The target is macrophage migration inhibitory factor from Patiria miniata.

Target sequence: MPLCDIQTNIDNGDISKEFVLQLGHIISHHTSGKASTVRVRAGVRMFMGAGPTSAPLMLIQLHGGFTDGDTNKQICEAIIQCSTKELGIREDRISLVFHYLPPTHVGWSGGRLVADVLPETRLRQLMGGADS

Starting binder sequence: GYEVDIYEKNGFVYARIKLSPNVSIVAMEDEDGPVHLLQFMVDEDEDEDEDERVYKVELLDKEFDSAEDFVAYIRENFQ

Computed backbone of the complex, before any changes:
Amino acid sequence: MPLCDIQTNIDNGDISKEFVLQLGHIISHHTSGKASTVRVRAGVRMFMGAGPTSAPLMLIQLHGGFTDGDTNKQICEAIIQCSTKELGIREDRISLVFHYLPPTHVGWSGGRLVADVLPETRLRQLMGGADS
Amino acid sequence: GYEVDIYEKNGFVYARIKLSPNVSIVAMEDEDGPVHLLQFMVDEDEDEDEDERVYKVELLDKEFDSAEDFVAYIRENFQ
């Protein structure tokens, strides 16, 4: 299961749910349809550039089986384009880092791995609460 | 039934289904038009730290032609 960790000096109210969904879609599209967790830390005091500036910036860290350079390039291009289009962040102020995290290193409730939990089961839990 | 809003933003069509005052599912049509897959997420209402949000984005292993078809599926199969 890919983990997407976002840190930005953009305020939380400016990070739309639609942007998060688009990121999840991009990741799922390039990782064979796996579910992803997206964590957003907004309003972070961050600086970038030779003379440090507080203009909008974003650090995006992806954890998963990101071992293919060509795939990573496609993900990077799609995420940067999405971020500039949706949030208005300049392309040169978006940093994207890939971290290898094998699927066997991500746990889920009940002693299962995240990759082993069916999306319909998760959806049923959201819609109905307790498993019935 | 659930409160549902189907809307367009930046060329994409979404369905928002409200489960409780603080929890919604948002599903997105594929950017290429009629889709066989919709993603959804859980809105978490957190009073702790407004600077941090955690989202779970799912690719549903079912094909739908539109956001409306996804909503119909939800209304038919969940209560």

All structures and effects on binding here are computed, so they are plausible estimates rather than measurements.

## Design 1

Changing the binder's aspartate 43 to arginine and leucine 60 to tyrosine lowers predicted affinity relative to the starting binder, the initial reference. Leu60 rests against target Pro119 and Leu123, while Asp43 only grazes target Lys17. The variant cannot be placed reliably, so its contacts are unknown.

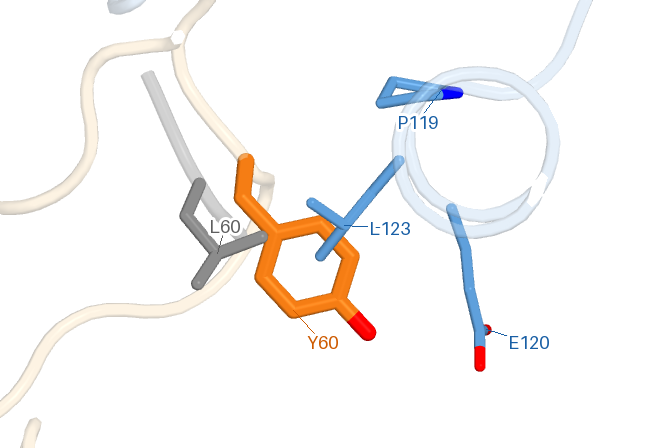
Leucine 60 to tyrosine near target Pro119, Glu120 and Leu123, with the old side chain gray, the new orange and the target blue. Here and below, any dashes link polar atoms that lie close in one sampled model; the discussion ignores those that don't recur across predictions.

## Design 2

With phenylalanine 12 to methionine and leucine 60 to arginine, the binder ranks worse. The original residues contact target Gln22 and the Pro119/Leu123 patch, respectively. Either contact may suffer, but the modelled complex is too uncertain to tell.

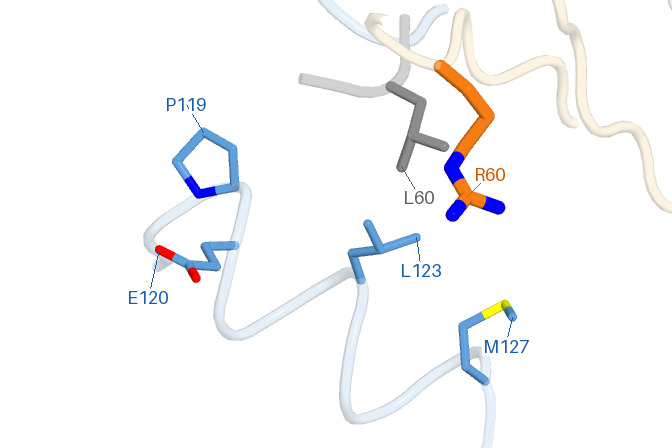
Leucine 60 to arginine near target Pro119, Leu123 and Met127.

## Design 3

Aspartate 51 to tyrosine and isoleucine 74 to valine together decrease predicted affinity. In the reference, Asp51 pairs its backbone with target Ala42, and Ile74 touches target Leu123 and Met127. No dependable pose emerges to explain the decrease.

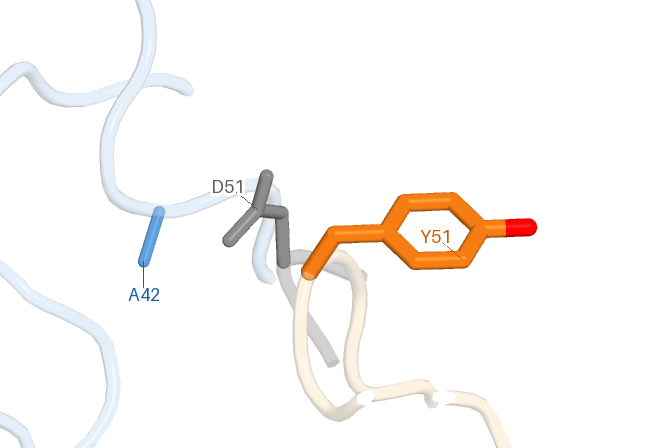
Aspartate 51 to tyrosine beside target Ala42.

## Design 4

Leucine 59 to arginine and glutamate 63 to lysine raise predicted affinity greatly, making this the reference. On the binder's fifth strand, Leu59 lies against target Ser28 and Gly33. Arg59 contacts Ser28 and Lys34, hydrogen-bonds to the Ser28 backbone and pairs its own backbone with Lys34. Loop position 63 has no lasting contact before or after, so extended strand pairing is the likelier explanation, though neither change is tested alone.

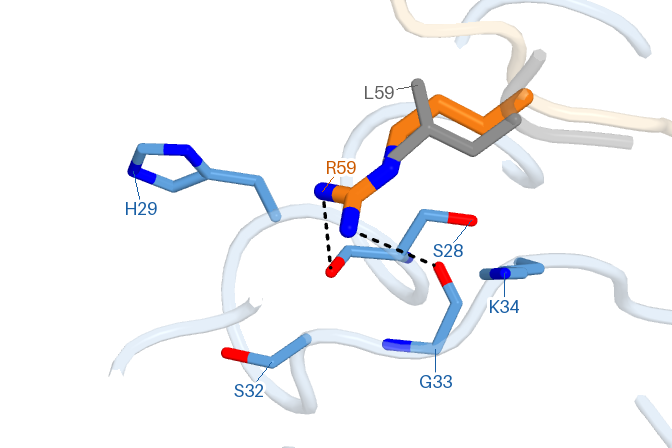
Leucine 59 to arginine near target Ser28, Gly33 and Lys34.

## Design 5

Combining aspartate 51 to glutamate, arginine 53 to glutamate and valine 57 to isoleucine ranks worse. All three positions keep their backbone pairing. Glu53 hydrogen-bonds to target Asn12, and the larger Ile57 meets target Val20 and Leu21 instead of Gly24. Binder Arg59 loses its bond to Ser28, which may contribute.

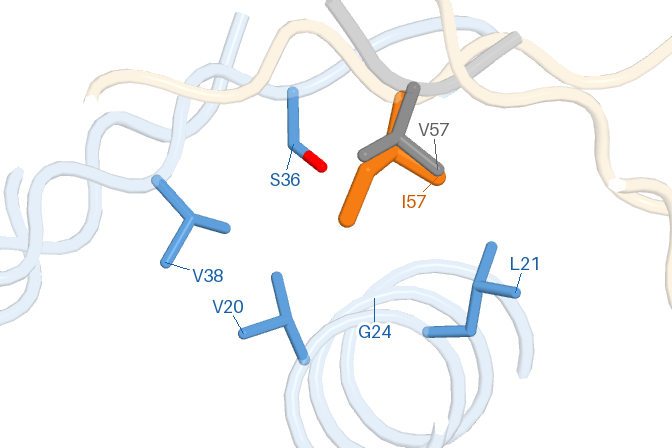
Valine 57 to isoleucine near target Val20, Leu21 and Gly24, with the old binder overlaid on the new pose.

## Design 6

After leucine 37 to valine and glutamate 58 to phenylalanine, predicted affinity increases and this design becomes the reference. Glu58 only skims target Lys34 and Ala35, whereas Phe58 settles against Ala35 and the helical Leu123, Leu126 and Met127. Covering this nonpolar patch with a ring plausibly helps, although Val37, with no stable contact, could act indirectly.

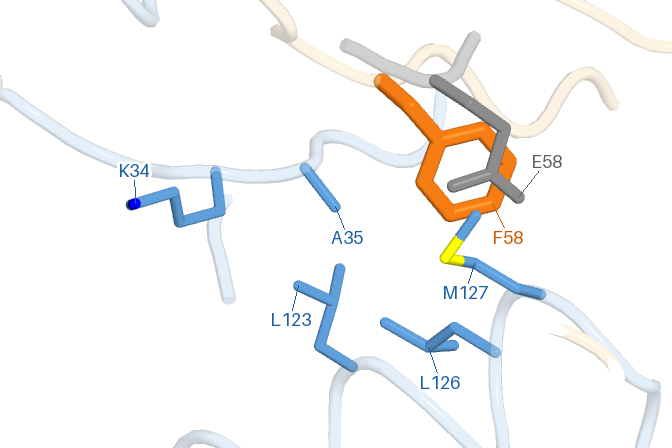
Glutamate 58 to phenylalanine among target Ala35, Leu123, Leu126 and Met127.

## Design 7

Tyrosine 14 to phenylalanine with arginine 59 to threonine ranks worse. Phe14 still touches target Glu18 and Leu21 but, lacking the hydroxyl, loses the hydrogen bond to Gln22. Thr59 keeps the pairing with target Lys34 and bonds to Ser28, though no longer to its backbone. Either difference could matter.

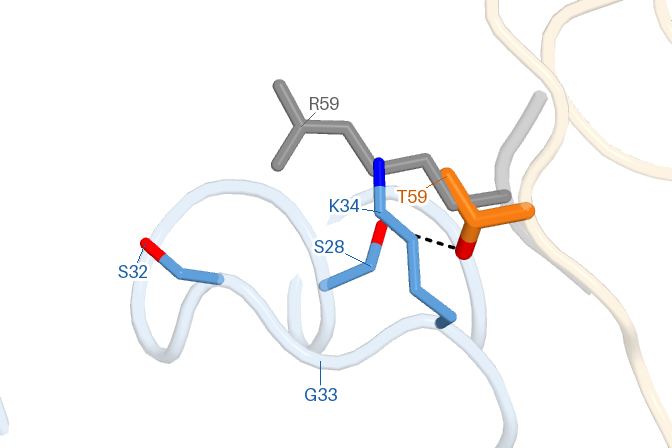
Arginine 59 to threonine near target Ser28 and Lys34.

## Design 8

When arginine 53 to phenylalanine accompanies arginine 59 to threonine, predicted affinity falls sharply. The two arginines sit toward opposite ends of the fifth strand, paired with target Val40 and Lys34. The variant has no trustworthy placement, leaving the cause open.

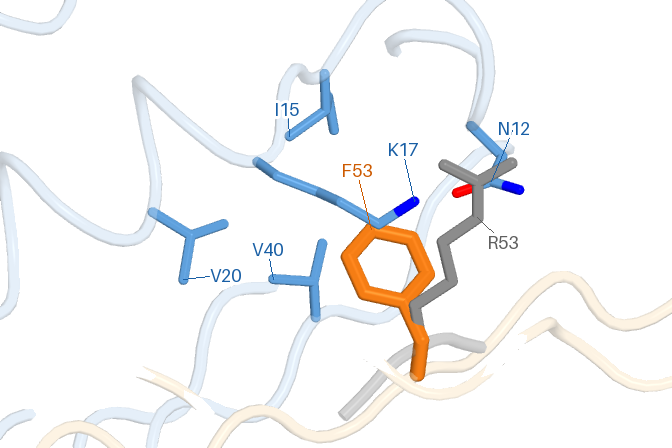
Arginine 53 to phenylalanine near target Asn12, Lys17, Val20 and Val40.

## Design 9

Glutamate 31 to aspartate, proline 34 to tyrosine and arginine 53 to phenylalanine give a design that ranks better and becomes the reference. Positions 31 and 34 form no lasting target contacts. Phe53 retains the contact with target Asn12 and the pairing with Val40, while removing a positive charge beside target Lys17.

Reduced repulsion may help, as may a new salt bridge from binder Lys9 to target Glu86. Phe53 also appears in design 8, so its effect seems to depend on the accompanying changes.

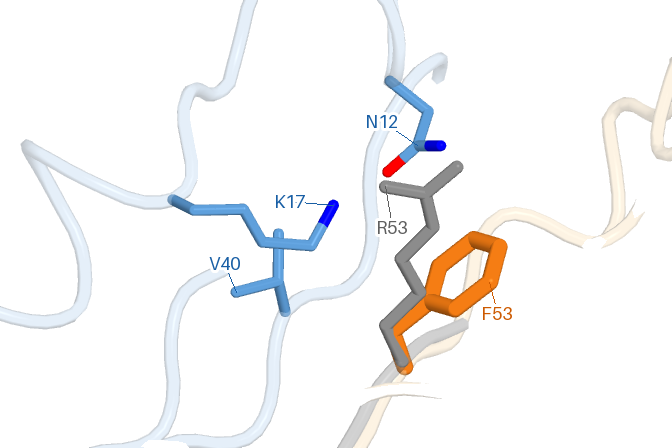
Arginine 53 to phenylalanine beside target Asn12, Lys17 and Val40.

## Design 10

Arginine 16 to tyrosine and glutamate 52 to glutamine lower predicted affinity. Tyr16 gives up the salt bridge to target Glu18, and Gln52 makes a hydrogen bond to target Arg39 in place of a salt bridge. This suggests that complementary charge matters at one or both sites.

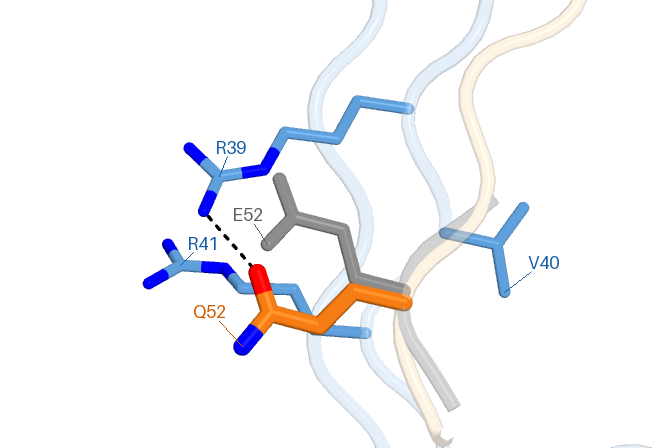
Glutamate 52 to glutamine near target Arg39 and Arg41.

## Design 11

With lysine 9 to histidine and tyrosine 14 to arginine, the design ranks far worse. In the reference, Lys9 bridges to target Glu86, and Tyr14 covers target Glu18 and Leu21 while bonding to Gln22. A charged arginine may suit Leu21 poorly, but there is no reliable pose to check.

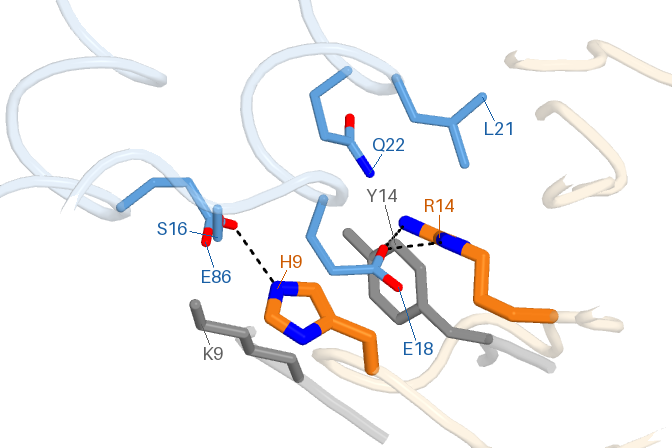
Tyrosine 14 to arginine and lysine 9 to histidine near target Glu18, Leu21, Gln22 and Glu86.

## Design 12

Aspartate 51 to glutamine, phenylalanine 53 to alanine and tyrosine 55 to methionine bring a large decrease in predicted affinity. Backbone pairing survives, but Ala53 no longer reaches target Asn12, and Met55 keeps target Val20 and Val40 while losing Lys17. The rings probably supply packing that pairing cannot replace.

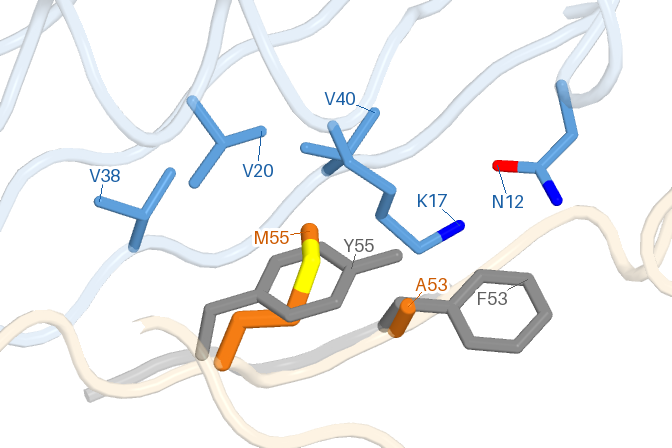
Tyrosine 55 to methionine and phenylalanine 53 to alanine near target Asn12, Lys17, Val20 and Val40.

## Design 13

The binder with lysine 9 to alanine, aspartate 32 to glutamate and phenylalanine 40 to tyrosine ranks worse. Ala9 loses both the contact with target Glu18 and the salt bridge to Glu86, the likeliest cost. Position 32 loses only a glancing touch on target His29, and Tyr40 still meets target Lys17.

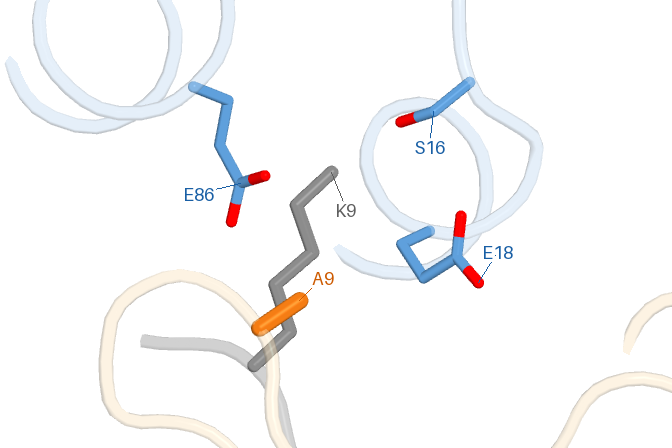
Lysine 9 to alanine near target Glu18 and Glu86.

## Design 14

Lysine 9 to leucine, aspartate 30 to glutamate and phenylalanine 58 to tyrosine reduce predicted affinity steeply. Leucine cannot bridge to target Glu86, a longer acid may disturb the bond to target His25, and a hydroxyl may fit the nonpolar patch around binder Phe58 poorly. These remain guesses because the binder's placement is uncertain.

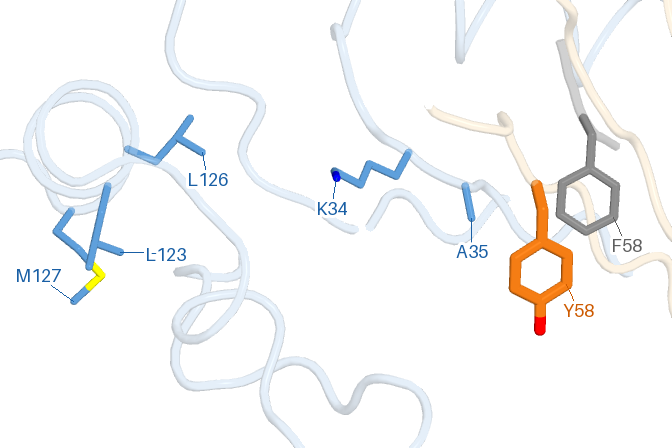
Phenylalanine 58 to tyrosine among target Ala35, Leu123, Leu126 and Met127.

## Design 15

Asparagine 10 to aspartate plus aspartate 31 to leucine ranks worse. The loop residue Asn10 hydrogen-bonds to target Glu86. Asp10 still touches target Lys85 but replaces that bond with a probably repulsive pair of negative charges. Position 31 again has no persistent contact.

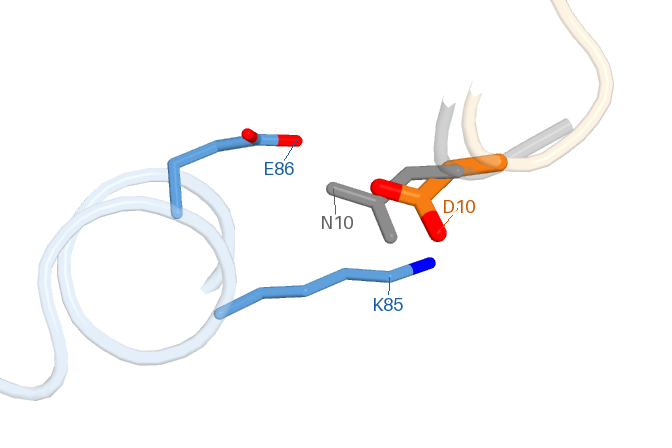
Asparagine 10 to aspartate beside target Lys85 and Glu86.

## Design 16

Following aspartate 30 to leucine, valine 37 to leucine and tyrosine 55 to tryptophan, predicted affinity drops greatly. Leu30 touches target His25 without the former hydrogen bond, position 37 still just brushes target Leu21, and Trp55 keeps tyrosine's partners. The lost bond or added bulk may matter, but the contacts do not explain so large a drop.

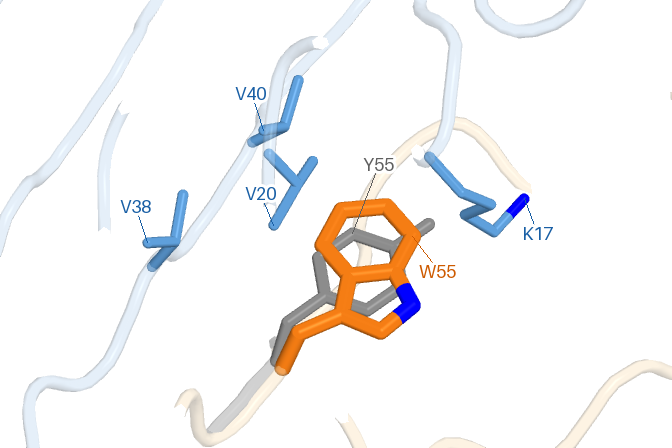
Tyrosine 55 to tryptophan near target Lys17, Val20 and Val40.

## Design 17

Histidine 36 to leucine, phenylalanine 40 to aspartate and lysine 56 to histidine leave the design ranking far worse. Leu36 loses the hydrogen bond and packing with target His25. Asp40 trades target Lys17 for a salt bridge to Arg122, and His56 trades target Leu126 for Thr37. The whole binder shifts, and the new polar contacts apparently do not compensate.

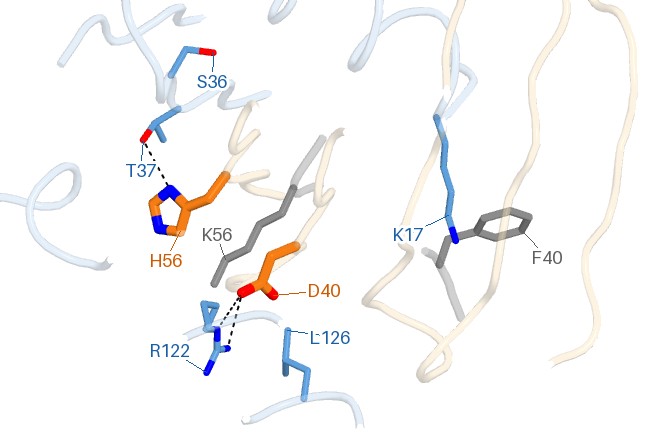
Lysine 56 to histidine and phenylalanine 40 to aspartate near target Lys17, Thr37, Arg122 and Leu126.

## Design 18

Tyrosine 7 to phenylalanine, valine 54 to alanine and tyrosine 55 to glycine sharply decrease predicted affinity. Phe7 loses the hydrogen bond to target Glu18, and Ala54 scarcely reaches target Arg39. Gly55 keeps its backbone pairing but sheds the packing against target Lys17, Val20 and Val40. Its flexibility may also loosen the strand.

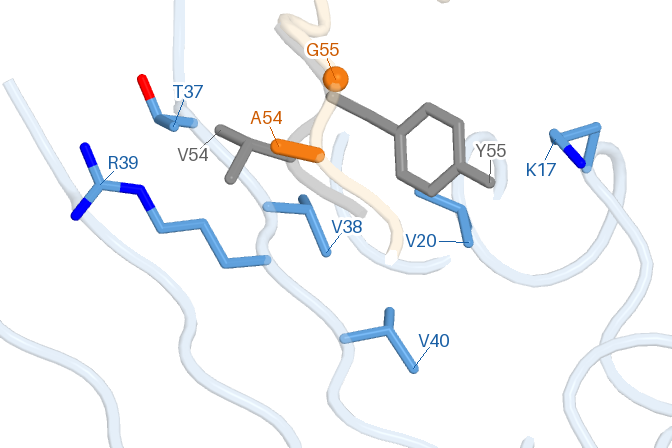
Tyrosine 55 to glycine and valine 54 to alanine near target Lys17, Val20, Arg39 and Val40.

## Design 19

With phenylalanine 12 to methionine and methionine 28 to valine, the binder ranks far worse. Both original residues lie against target Gln22, and Met28 also reaches His25. Met12 has no stable contact and Val28 meets target Leu21 instead, so poorer coverage of this helix is a likely cause.

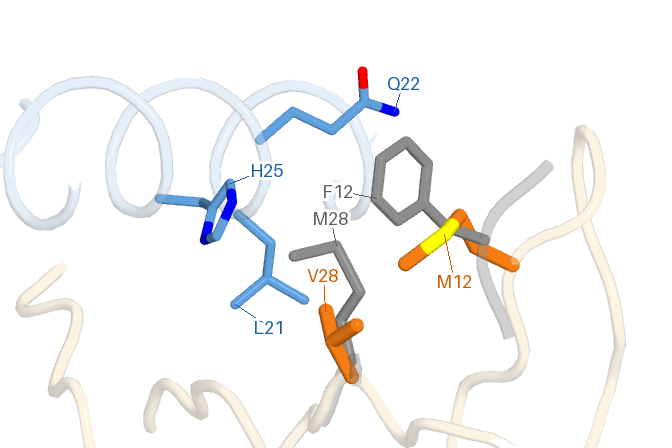
Methionine 28 to valine and phenylalanine 12 to methionine near target Leu21, Gln22 and His25.

## What the predictions favor

Design 9 is the best overall and ranks far better than the start, with a confidently predicted interface. It carries the changes from designs 4, 6 and 9.

Final binder sequence: GYEVDIYEKNGFVYARIKLSPNVSIVAMEDDDGYVHVLQFMVDEDEDEDEDEFVYKVFRLDKKFDSAEDFVAYIRENFQ

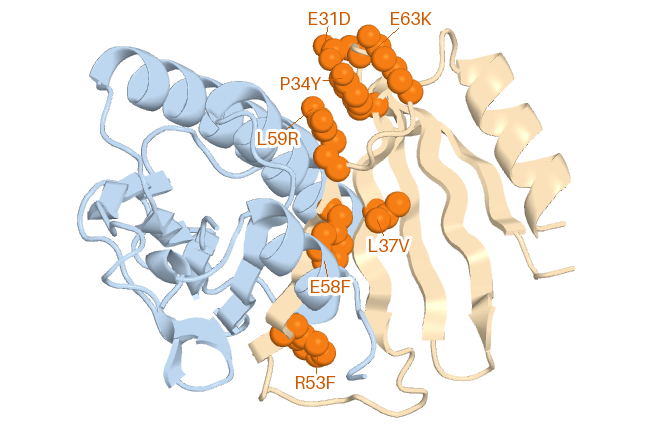
The final complex, with the target pale blue, the binder pale orange and the changed side chains as orange spheres.

The predictions favor a binder whose residues 51, 53, 55, 57 and 59 pair by backbone with target Ala42, Val40, Val38, Ser36 and Lys34. Along this stretch they prefer Phe53 by target Asn12, Tyr55 over Lys17, Val20 and Val40, and Phe58 against Leu123, Leu126 and Met127, together with a compact Val57 and a long Arg59.

Against the target helix spanning Glu18 to His25, they favor packing from binder Phe12, Tyr14 and Met28, and hydrogen bonds from Tyr7, Tyr14, Asp30 and His36. The preferred polar pairs put binder Lys9 and a neutral Asn10 by target Glu86, binder Arg16 by Glu18, and binder Glu52 by Arg39.

Because the changes come in groups, these individual preferences are inferences. Overall, the predictions argue against placing like charges together, removing these salt bridges and hydrogen bonds, or shrinking the side chains that cover the target, even when backbone pairing survives.